The binder covered a patch on an FkbM family methyltransferase from Campylobacterales where a helix, a strand and a loop lay side by side. Two phenylalanines on the helix and an isoleucine each on the strand and the loop formed a hydrophobic center, ringed by lysines and acidic residues. All structures here were predicted, and every effect on binding was computed from those models rather than measured.

Target sequence: MPQITLDNFCDNNPHINIGFIKIDIEGAEMDFLEGAKKTICKQKPAMLISIYHNAKDFFEIKPMLESWNLGYKFKIFKPIDHTIAVETALFCEII

Starting minibinder, 94 residues: RSVRLLKAPDAAIIELLDDGSIVVRNLADDRRRVFVAVNLEGRRPIREKEFALDPGETAEVVFDLTAPGLLRVAVLIERPNGTWDLFIDSLRVR

Predicted structure:
């Protein structure tokens, strides 16, 4: 069975509204976001996204979201005081 | 030296120089912690340096880069509430 994307799920469930998404999937964050782009563009949820699993995520997730021109504002939660390499997350919301 | 100005919020000036040096100046009226992180695309893990800047203080951050390539740069600047601003740009280093 093929894996369902968030966009496919929401297409099949048009009355479900998504206000918040937490994305922490061990390096698959960019793939998830690509399969959720339609839903994110339409519903503009707040998001908390782990960006520390690899260098590509750390440097490319925020610019990719900015390229969608949705008006998101961003901040970083960094719970480990002396490094960005552990549990660093990007919080995204439209205020 | 040639200078590339990274977009900054109200609190800082961030300059990325052609040689890969990063200059950060605190424009806020309070002390701010800063992380600068770099990655040479396709090569080494993320390298990072941490420091703090008093109001008006400037720091120059240099990483010992042993090879040319696309250098990705992130600068994290602490907000008063303990979250961080993230600024990202890249530069081809020769």
């Amino acid at each position: 069975m093929p894996q369902i994307t968030l966009d496919n799920f929401c297409d099949n469930n048009p009355h479900i509204n998504i206000g918040f998404i937490k994305i922490d999937i061990e390096g698959a964050e960019m793939d998830f976001l690509e399969g959720a782009k339609k839903t994110i563009c339409k519903q503009k949820p707040a998001m908390l996204i782990s960006i520390y699993h690899n260098a590509k995520d750390f440097f490319e997730i925020k610019p990719m979201l900015e390229s969608w021109n949705l008006g998101y504002k961003f901040k970083i939660f960094k719970p480990i005081d002396h490094t960005i390499a552990v549990e660093t997350a990007l919080f995204c919301e439209i205020i | 030296r040639s200078v590339r100005l990274l977009k900054a919020p109200d609190a800082a000036i961030i300059e990325l120089l052609d040689d890969g040096s990063i200059v950060v100046r605190n424009l806020a009226d309070d002390r701010r912690r800063v992380f600068v992180a770099v990655n040479l695309e396709g090569r080494r893990p993320i390298r990072e340096k941490e420091f703090a800047l008093d109001p008006g203080e400037t720091a120059e951050v240099v990483f010992d880069l042993t090879a040319p390539g696309l250098l990705r740069v992130a600068v994290l600047i602490e907000r008063p509430n303990g979250t961080w601003d993230l600024f990202i740009d890249s530069l081809r280093v020769r």

At the start, binder W84 made a backbone hydrogen bond with target I76, while binder L86 lay against target K62 and I76. Binder N39, I46, R72, A74 and I88 surrounded F59 on the target helix. The target loop, from K78 to I84, was met by binder R33, F35, E48 and E50. Each candidate was built on the best design so far, the template.

The first candidate was P45E+I88T. Binder P45 sat in a loop without lasting target contact, and I88, on strand 8, rested against target F59 and P63. The predicted effect was positive, and this became the template. T88 only grazed those two residues and E45 found no partner, but binder A37 now reached target F59, and binder N39 reached target A55. The smaller threonine may have let the sheet settle closer to the helix, though neither edit was tested alone.

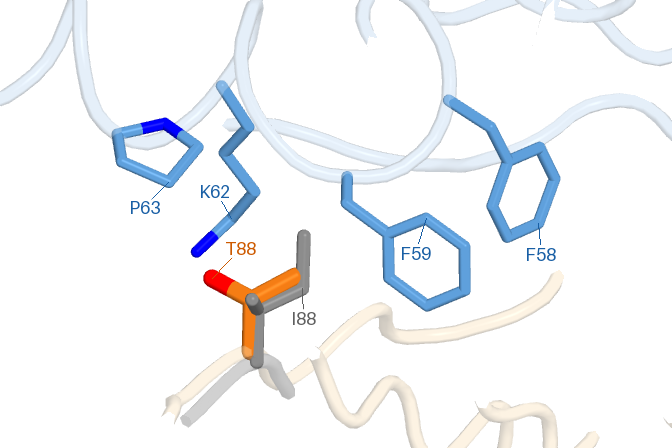
Binder edit I88T, with the old side chain in gray, the new one in orange, and target F58, F59, K62 and P63 in blue. The close-ups each come from a single predicted structure, whose polar contacts are dashed; the text goes by what most predictions agree on, which may be fewer bonds.

F35I+N39L changed two residues on strand 4. F35 had spanned target K78, H82, T83 and I84, and N39 had touched target A55 and F59. The pair was expected to hurt and was dropped. L39 added target K56, but I35 kept only K78 and I84, and binder E50 lost its hydrogen bond to target H82. Thinner coverage of the loop could have been the cost, as could a leucine beside the helix's charged rim.

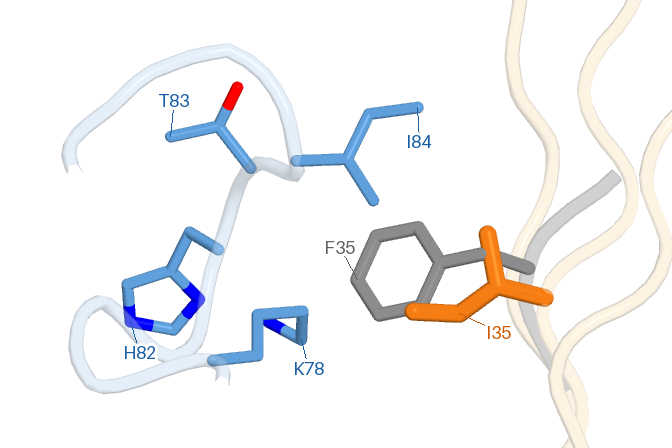
Binder edit F35I beside target K78, H82, T83 and I84.

N39L+R72D paired the same leucine with a charge reversal on strand 7, where R72 had lain against target F59 and formed a salt bridge with target E60. This was a far poorer predicted binder. D72 still touched F59 but placed a carboxylate near E60, and binder A37 lost its contact with F59. Turning attraction into repulsion was the likely problem, although N39L may have contributed.

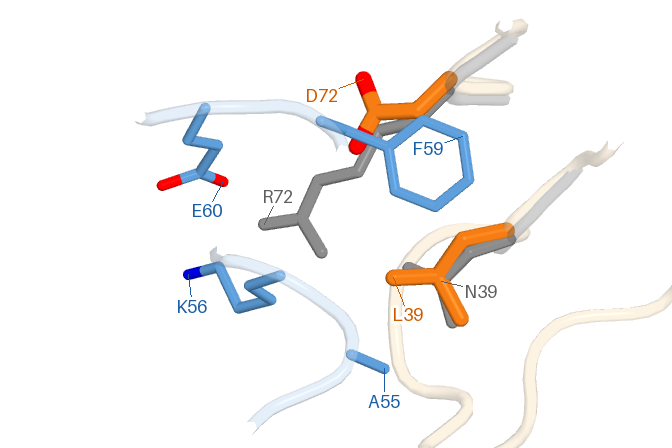
Binder edits N39L and R72D with target A55, K56, F59 and E60.

A12V+E15I+E78K altered two positions on strand 2 and one on strand 7, none in regular contact with the target. The predicted effect was strongly negative. The binder could no longer be placed reliably on the target, which the contacts did not explain. An effect on its fold or overall charge was possible.

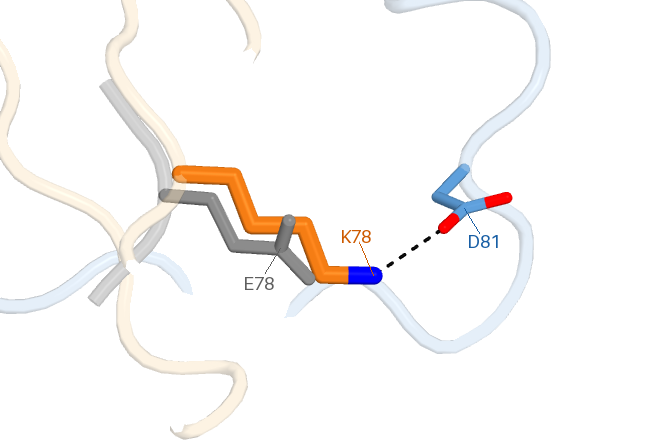
Binder edit E78K with target D81.

In R33K+A37N+A74G, the old arginine had formed a salt bridge with target D81, A37 had touched target F59, and A74 had touched both F58 and F59. Predicted binding was essentially unchanged, so the template stayed. K33 and G74 kept only glancing contacts, and binder E48 lost its hydrogen bonds to the target loop. Meanwhile N37 reached target F58, F59 and I84, and binder I46, R72 and L86 each gained a neighbor. Gains and losses may have cancelled.

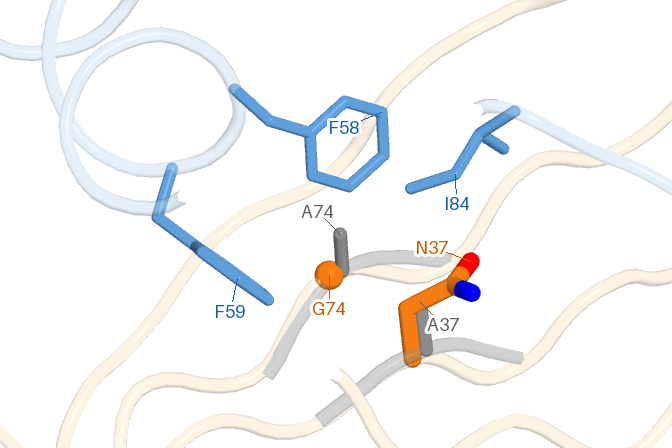
Binder edits A37N and A74G near target F58, F59 and I84.

Next came R44W+R72Y+W84L. R44 had only brushed target A55, R72 had held target F59 and E60, and W84 had lain across target I76 and K78 alongside its backbone hydrogen bond. Together the edits were expected to hurt badly, and no dependable arrangement of the complex emerged. Leucine can make the same backbone bond but offers much less surface than tryptophan, so weaker support for the strand pairing was one plausible cause.

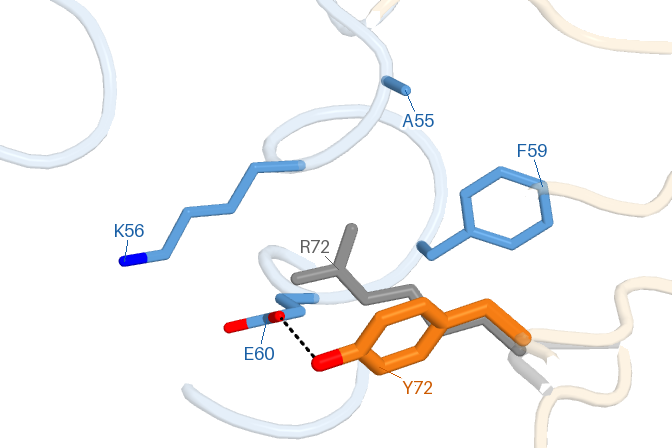
Binder edit R72Y with target A55, K56, F59 and E60.

F35L+R72M+R79N replaced the phenylalanine on the target loop, the arginine paired with target E60, and a strand 7 arginine that hydrogen bonded to the backbone of target F74. The predicted effect was neutral, and the edits were not kept. L35 touched target K78 and I84, M72 lay against target F59 and E60, and N79 skimmed target K75. Binder E50 gained a salt bridge with target K78. The bridge to E60 thus seemed dispensable in this setting, perhaps because methionine preserved the long aliphatic reach of arginine.

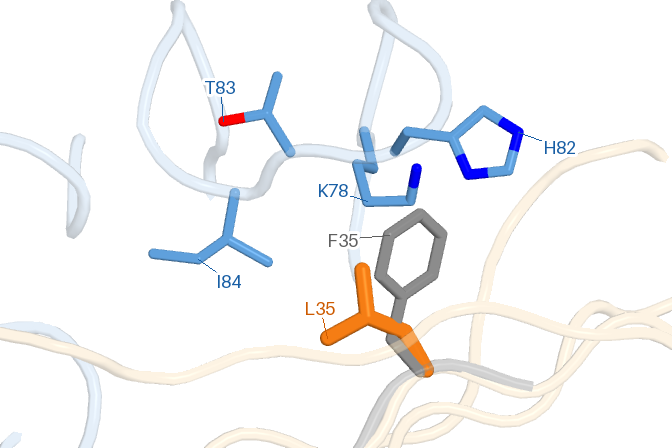
Binder edit F35L alongside target K78, H82, T83 and I84.

L17A+A37P+I46P shortened a strand 2 leucine that had no stable target contact and introduced two prolines. A37 had touched target F59, and the loop residue I46 had touched A55 and F59. The result was a much poorer predicted binder. Both prolines still met the helix, but binder N39 lost target A55 and binder E48 lost target T83. Proline lacks a backbone amide hydrogen and fits most strand positions badly, so strand 4 may have been distorted. L17A could also have loosened the fold.

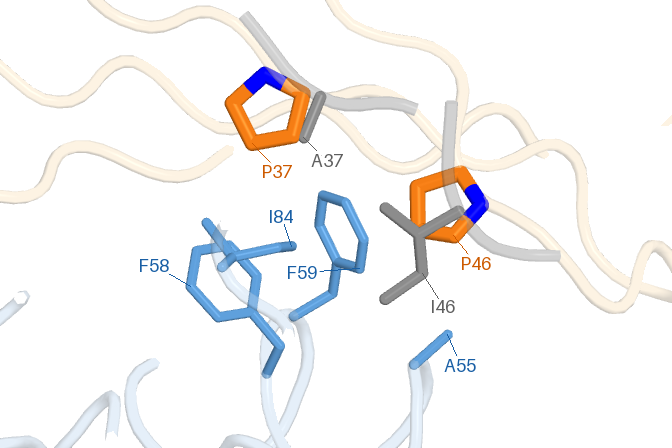
Binder edits I46P and A37P with target A55, F58, F59 and I84.

R33K+E48V changed two polar contacts with the target loop. R33 had paired with target D81, and E48, on strand 5, had hydrogen bonded to target T83 and the backbone of I84. The predicted effect was large and negative. K33 made no lasting contact, V48 touched only I84, and binder R79 lost its bond to target F74. Valine's inability to make side-chain hydrogen bonds was a reasonable suspect. However, R33K+A37N+A74G had lost the same E48 bonds at no net cost, so their value probably depended on what compensated for them.

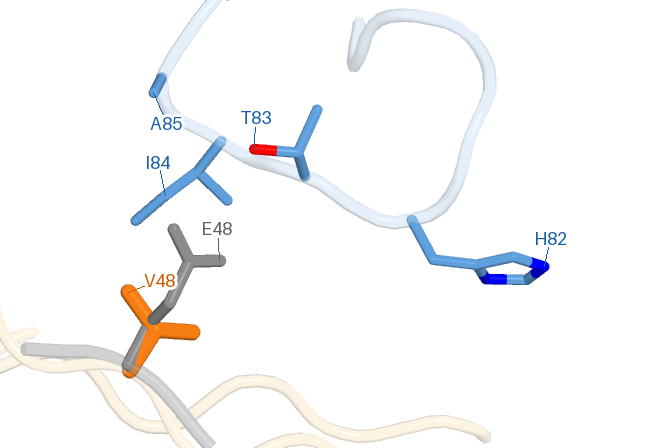
Binder edit E48V beside target H82, T83, I84 and A85.

V3G+E45A+T88I changed two residues without steady target partners and restored isoleucine where T88 had grazed target F59 and P63. It was expected neither to help nor to hurt, and the template was retained. I88 regained fuller contact with both, while binder A37 lost F59. This looked like a trade between binder positions 37 and 88, and it cautioned against crediting threonine alone for the earlier gain.

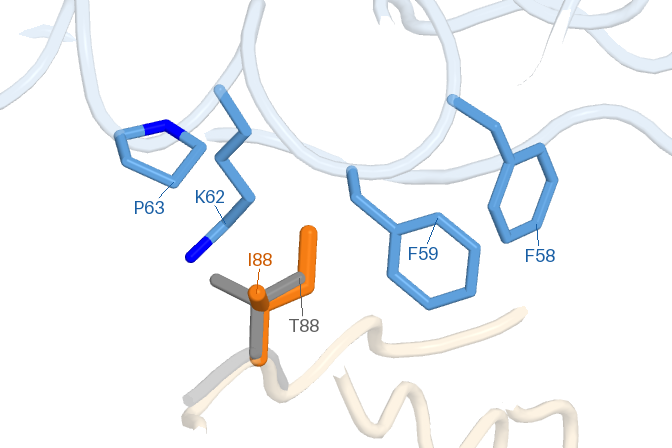
Binder edit T88I with target F58, F59, K62 and P63.

F35Y+R43K+V73A added a hydroxyl to the ring lying on the target loop. R43 and V73 had made only marginal contact with target A55 and F59, respectively. This was a better predicted binder and became the template. Y35 kept the phenylalanine's contacts and added hydrogen bonds to target K78, D81 and the backbone of H82, while K43 and A73 stayed marginal. A hydroxyl suited such a polar loop, but its share of the gain could not be separated from that of the other edits.

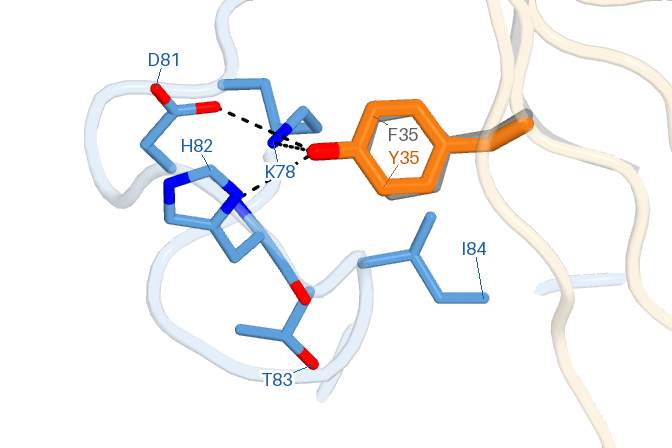
Binder edit F35Y among target K78, D81, H82, T83 and I84.

On that template came A37I+I46V+R79W. A37 had touched target F59, I46 had covered target A55, F59 and I84, and R79 had bonded to the backbone of target F74. The combination was expected to hurt severely. I37 reached F58, F59 and I84, but V46 kept only a trace of contact with A55, and W79 merely brushed target K75. Binder E48 also let go of target T83. Extra bulk at position 37 may have displaced its neighbors, and a new salt bridge between binder D85 and target K75 evidently did not compensate.

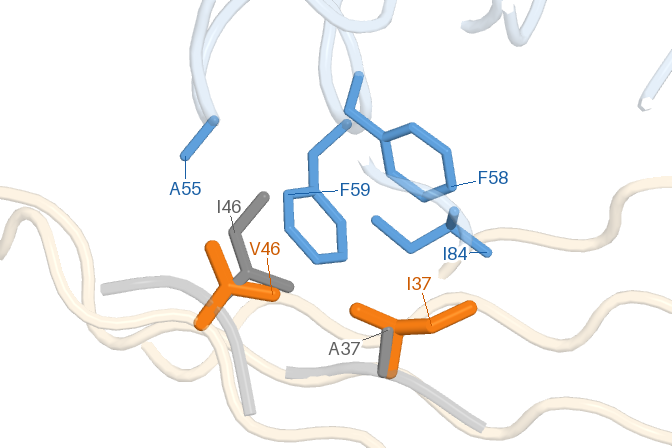
Binder edits A37I and I46V near target A55, F58, F59 and I84.

R33E+Y35F+L76D reversed the charge facing target D81, removed the hydroxyl bonded to the target loop, and replaced a strand 7 leucine that had touched target F58 and I84. The predicted effect was sharply negative, with no trustworthy placement of the binder. A carboxylate in the hydrophobic center would be costly to bury, and another near D81 would be repelled. Either seemed a likelier cause than the phenylalanine, which earlier templates had carried.

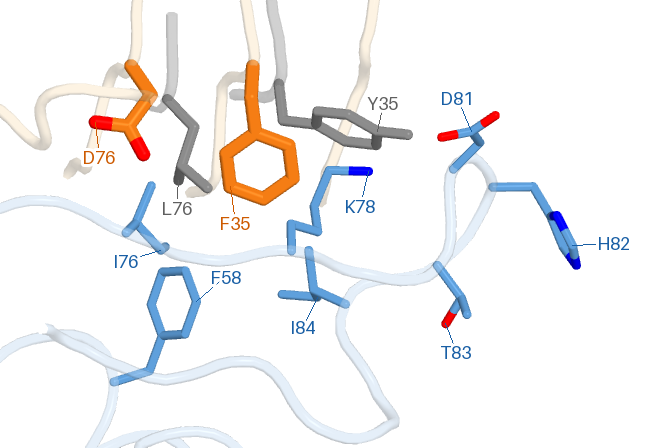
Binder edits Y35F and L76D with target F58, I76, K78, D81, H82, T83 and I84.

Y35H+V38Y+I46A exchanged the hydrogen-bonding tyrosine, a valine at the fringe of target F59, and the isoleucine covering target A55, F59 and I84. It gave a poorer predicted binder and was set aside. H35 stayed against the loop without the tyrosine's hydrogen bonds, Y38 remained peripheral, and A46 retained only F59. Shrinking position 46 probably gave up useful hydrophobic contact, and the lost bonds may have added to the cost.

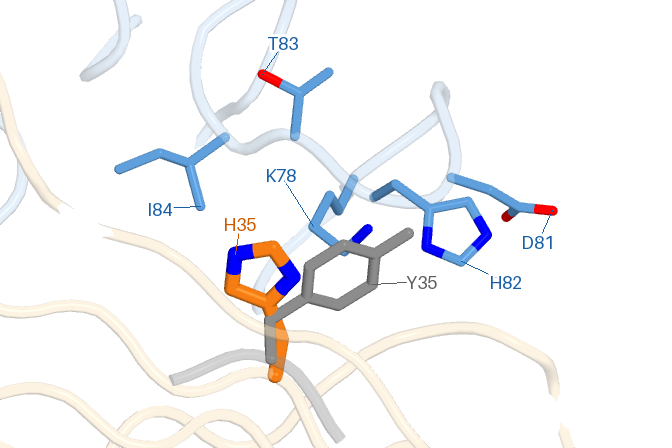
Binder edit Y35H beside target K78, D81, H82, T83 and I84.

Y35N+L86M replaced the same tyrosine along with the strand 8 leucine that had rested on target K62 and I76. The pair was expected to help and was carried forward. M86 kept those contacts and the backbone hydrogen bond to K62, and also reached target F58. N35 only brushed target I84, but binder E50 formed a salt bridge with target K78 and shifted its hydrogen bond to the backbone of target H82. Flexible methionine may have fitted the hydrophobic center better while E50 took over at the loop, though neither edit was isolated.

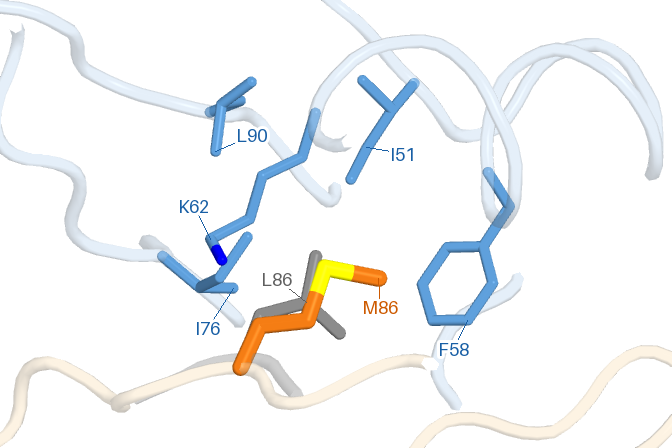
Binder edit L86M with target I51, F58, K62, I76 and L90.

S2T+A12S+L91V made conservative changes at three positions with no persistent target contact. Predicted binding stayed about level, and the template stood. The new residues did not engage the target either, which was consistent with the lack of effect.

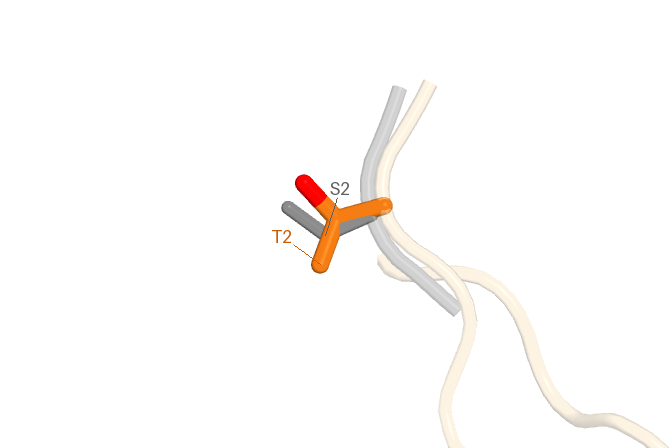
Binder edit S2T, with no target residue near enough to be drawn.

The best design overall was the one produced by Y35N+L86M, which differed from the start by F35N+R43K+P45E+V73A+L86M+I88T. It was a far better predicted binder than the starting design, and its interface was modelled with confidence.

Final sequence: RSVRLLKAPDAAIIELLDDGSIVVRNLADDRRRVNVAVNLEGKREIREKEFALDPGETAEVVFDLTAPGLLRAAVLIERPNGTWDMFTDSLRVR

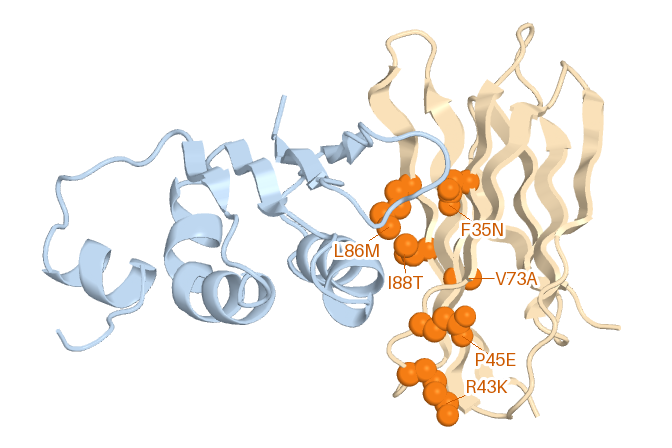
The whole final complex, with the target in pale blue, the binder in pale orange, and side chains that differ from the start as orange spheres.

The predictions favored a binder that covered target F58, F59, I76 and I84 with hydrophobic side chains: isoleucine at binder position 46, leucine at 76, methionine at 86, and tryptophan at 84, where the backbone paired with the target strand. Small A37 and A74, with N39, completed the surroundings of target F59, and position 88 accepted threonine or isoleucine. At the rim, the favored designs had complementary polar groups, with binder R33 facing target D81, E48 facing target T83 and I84, E50 facing target K78 and H82, and a long side chain at 72, arginine or possibly methionine, facing target F59 and E60. Position 35 depended on context, since both a hydrogen-bonding tyrosine and a small asparagine appeared in improved designs.

Because edits always came in groups, the warnings were inferences too. The predictions disfavored candidates with acidic residues at binder positions 33, 72 or 76, leucine at 39 or 84, valine at 48, proline or isoleucine at 37, or a smaller side chain at 46. They also showed that edits outside the contact surface were not automatically harmless.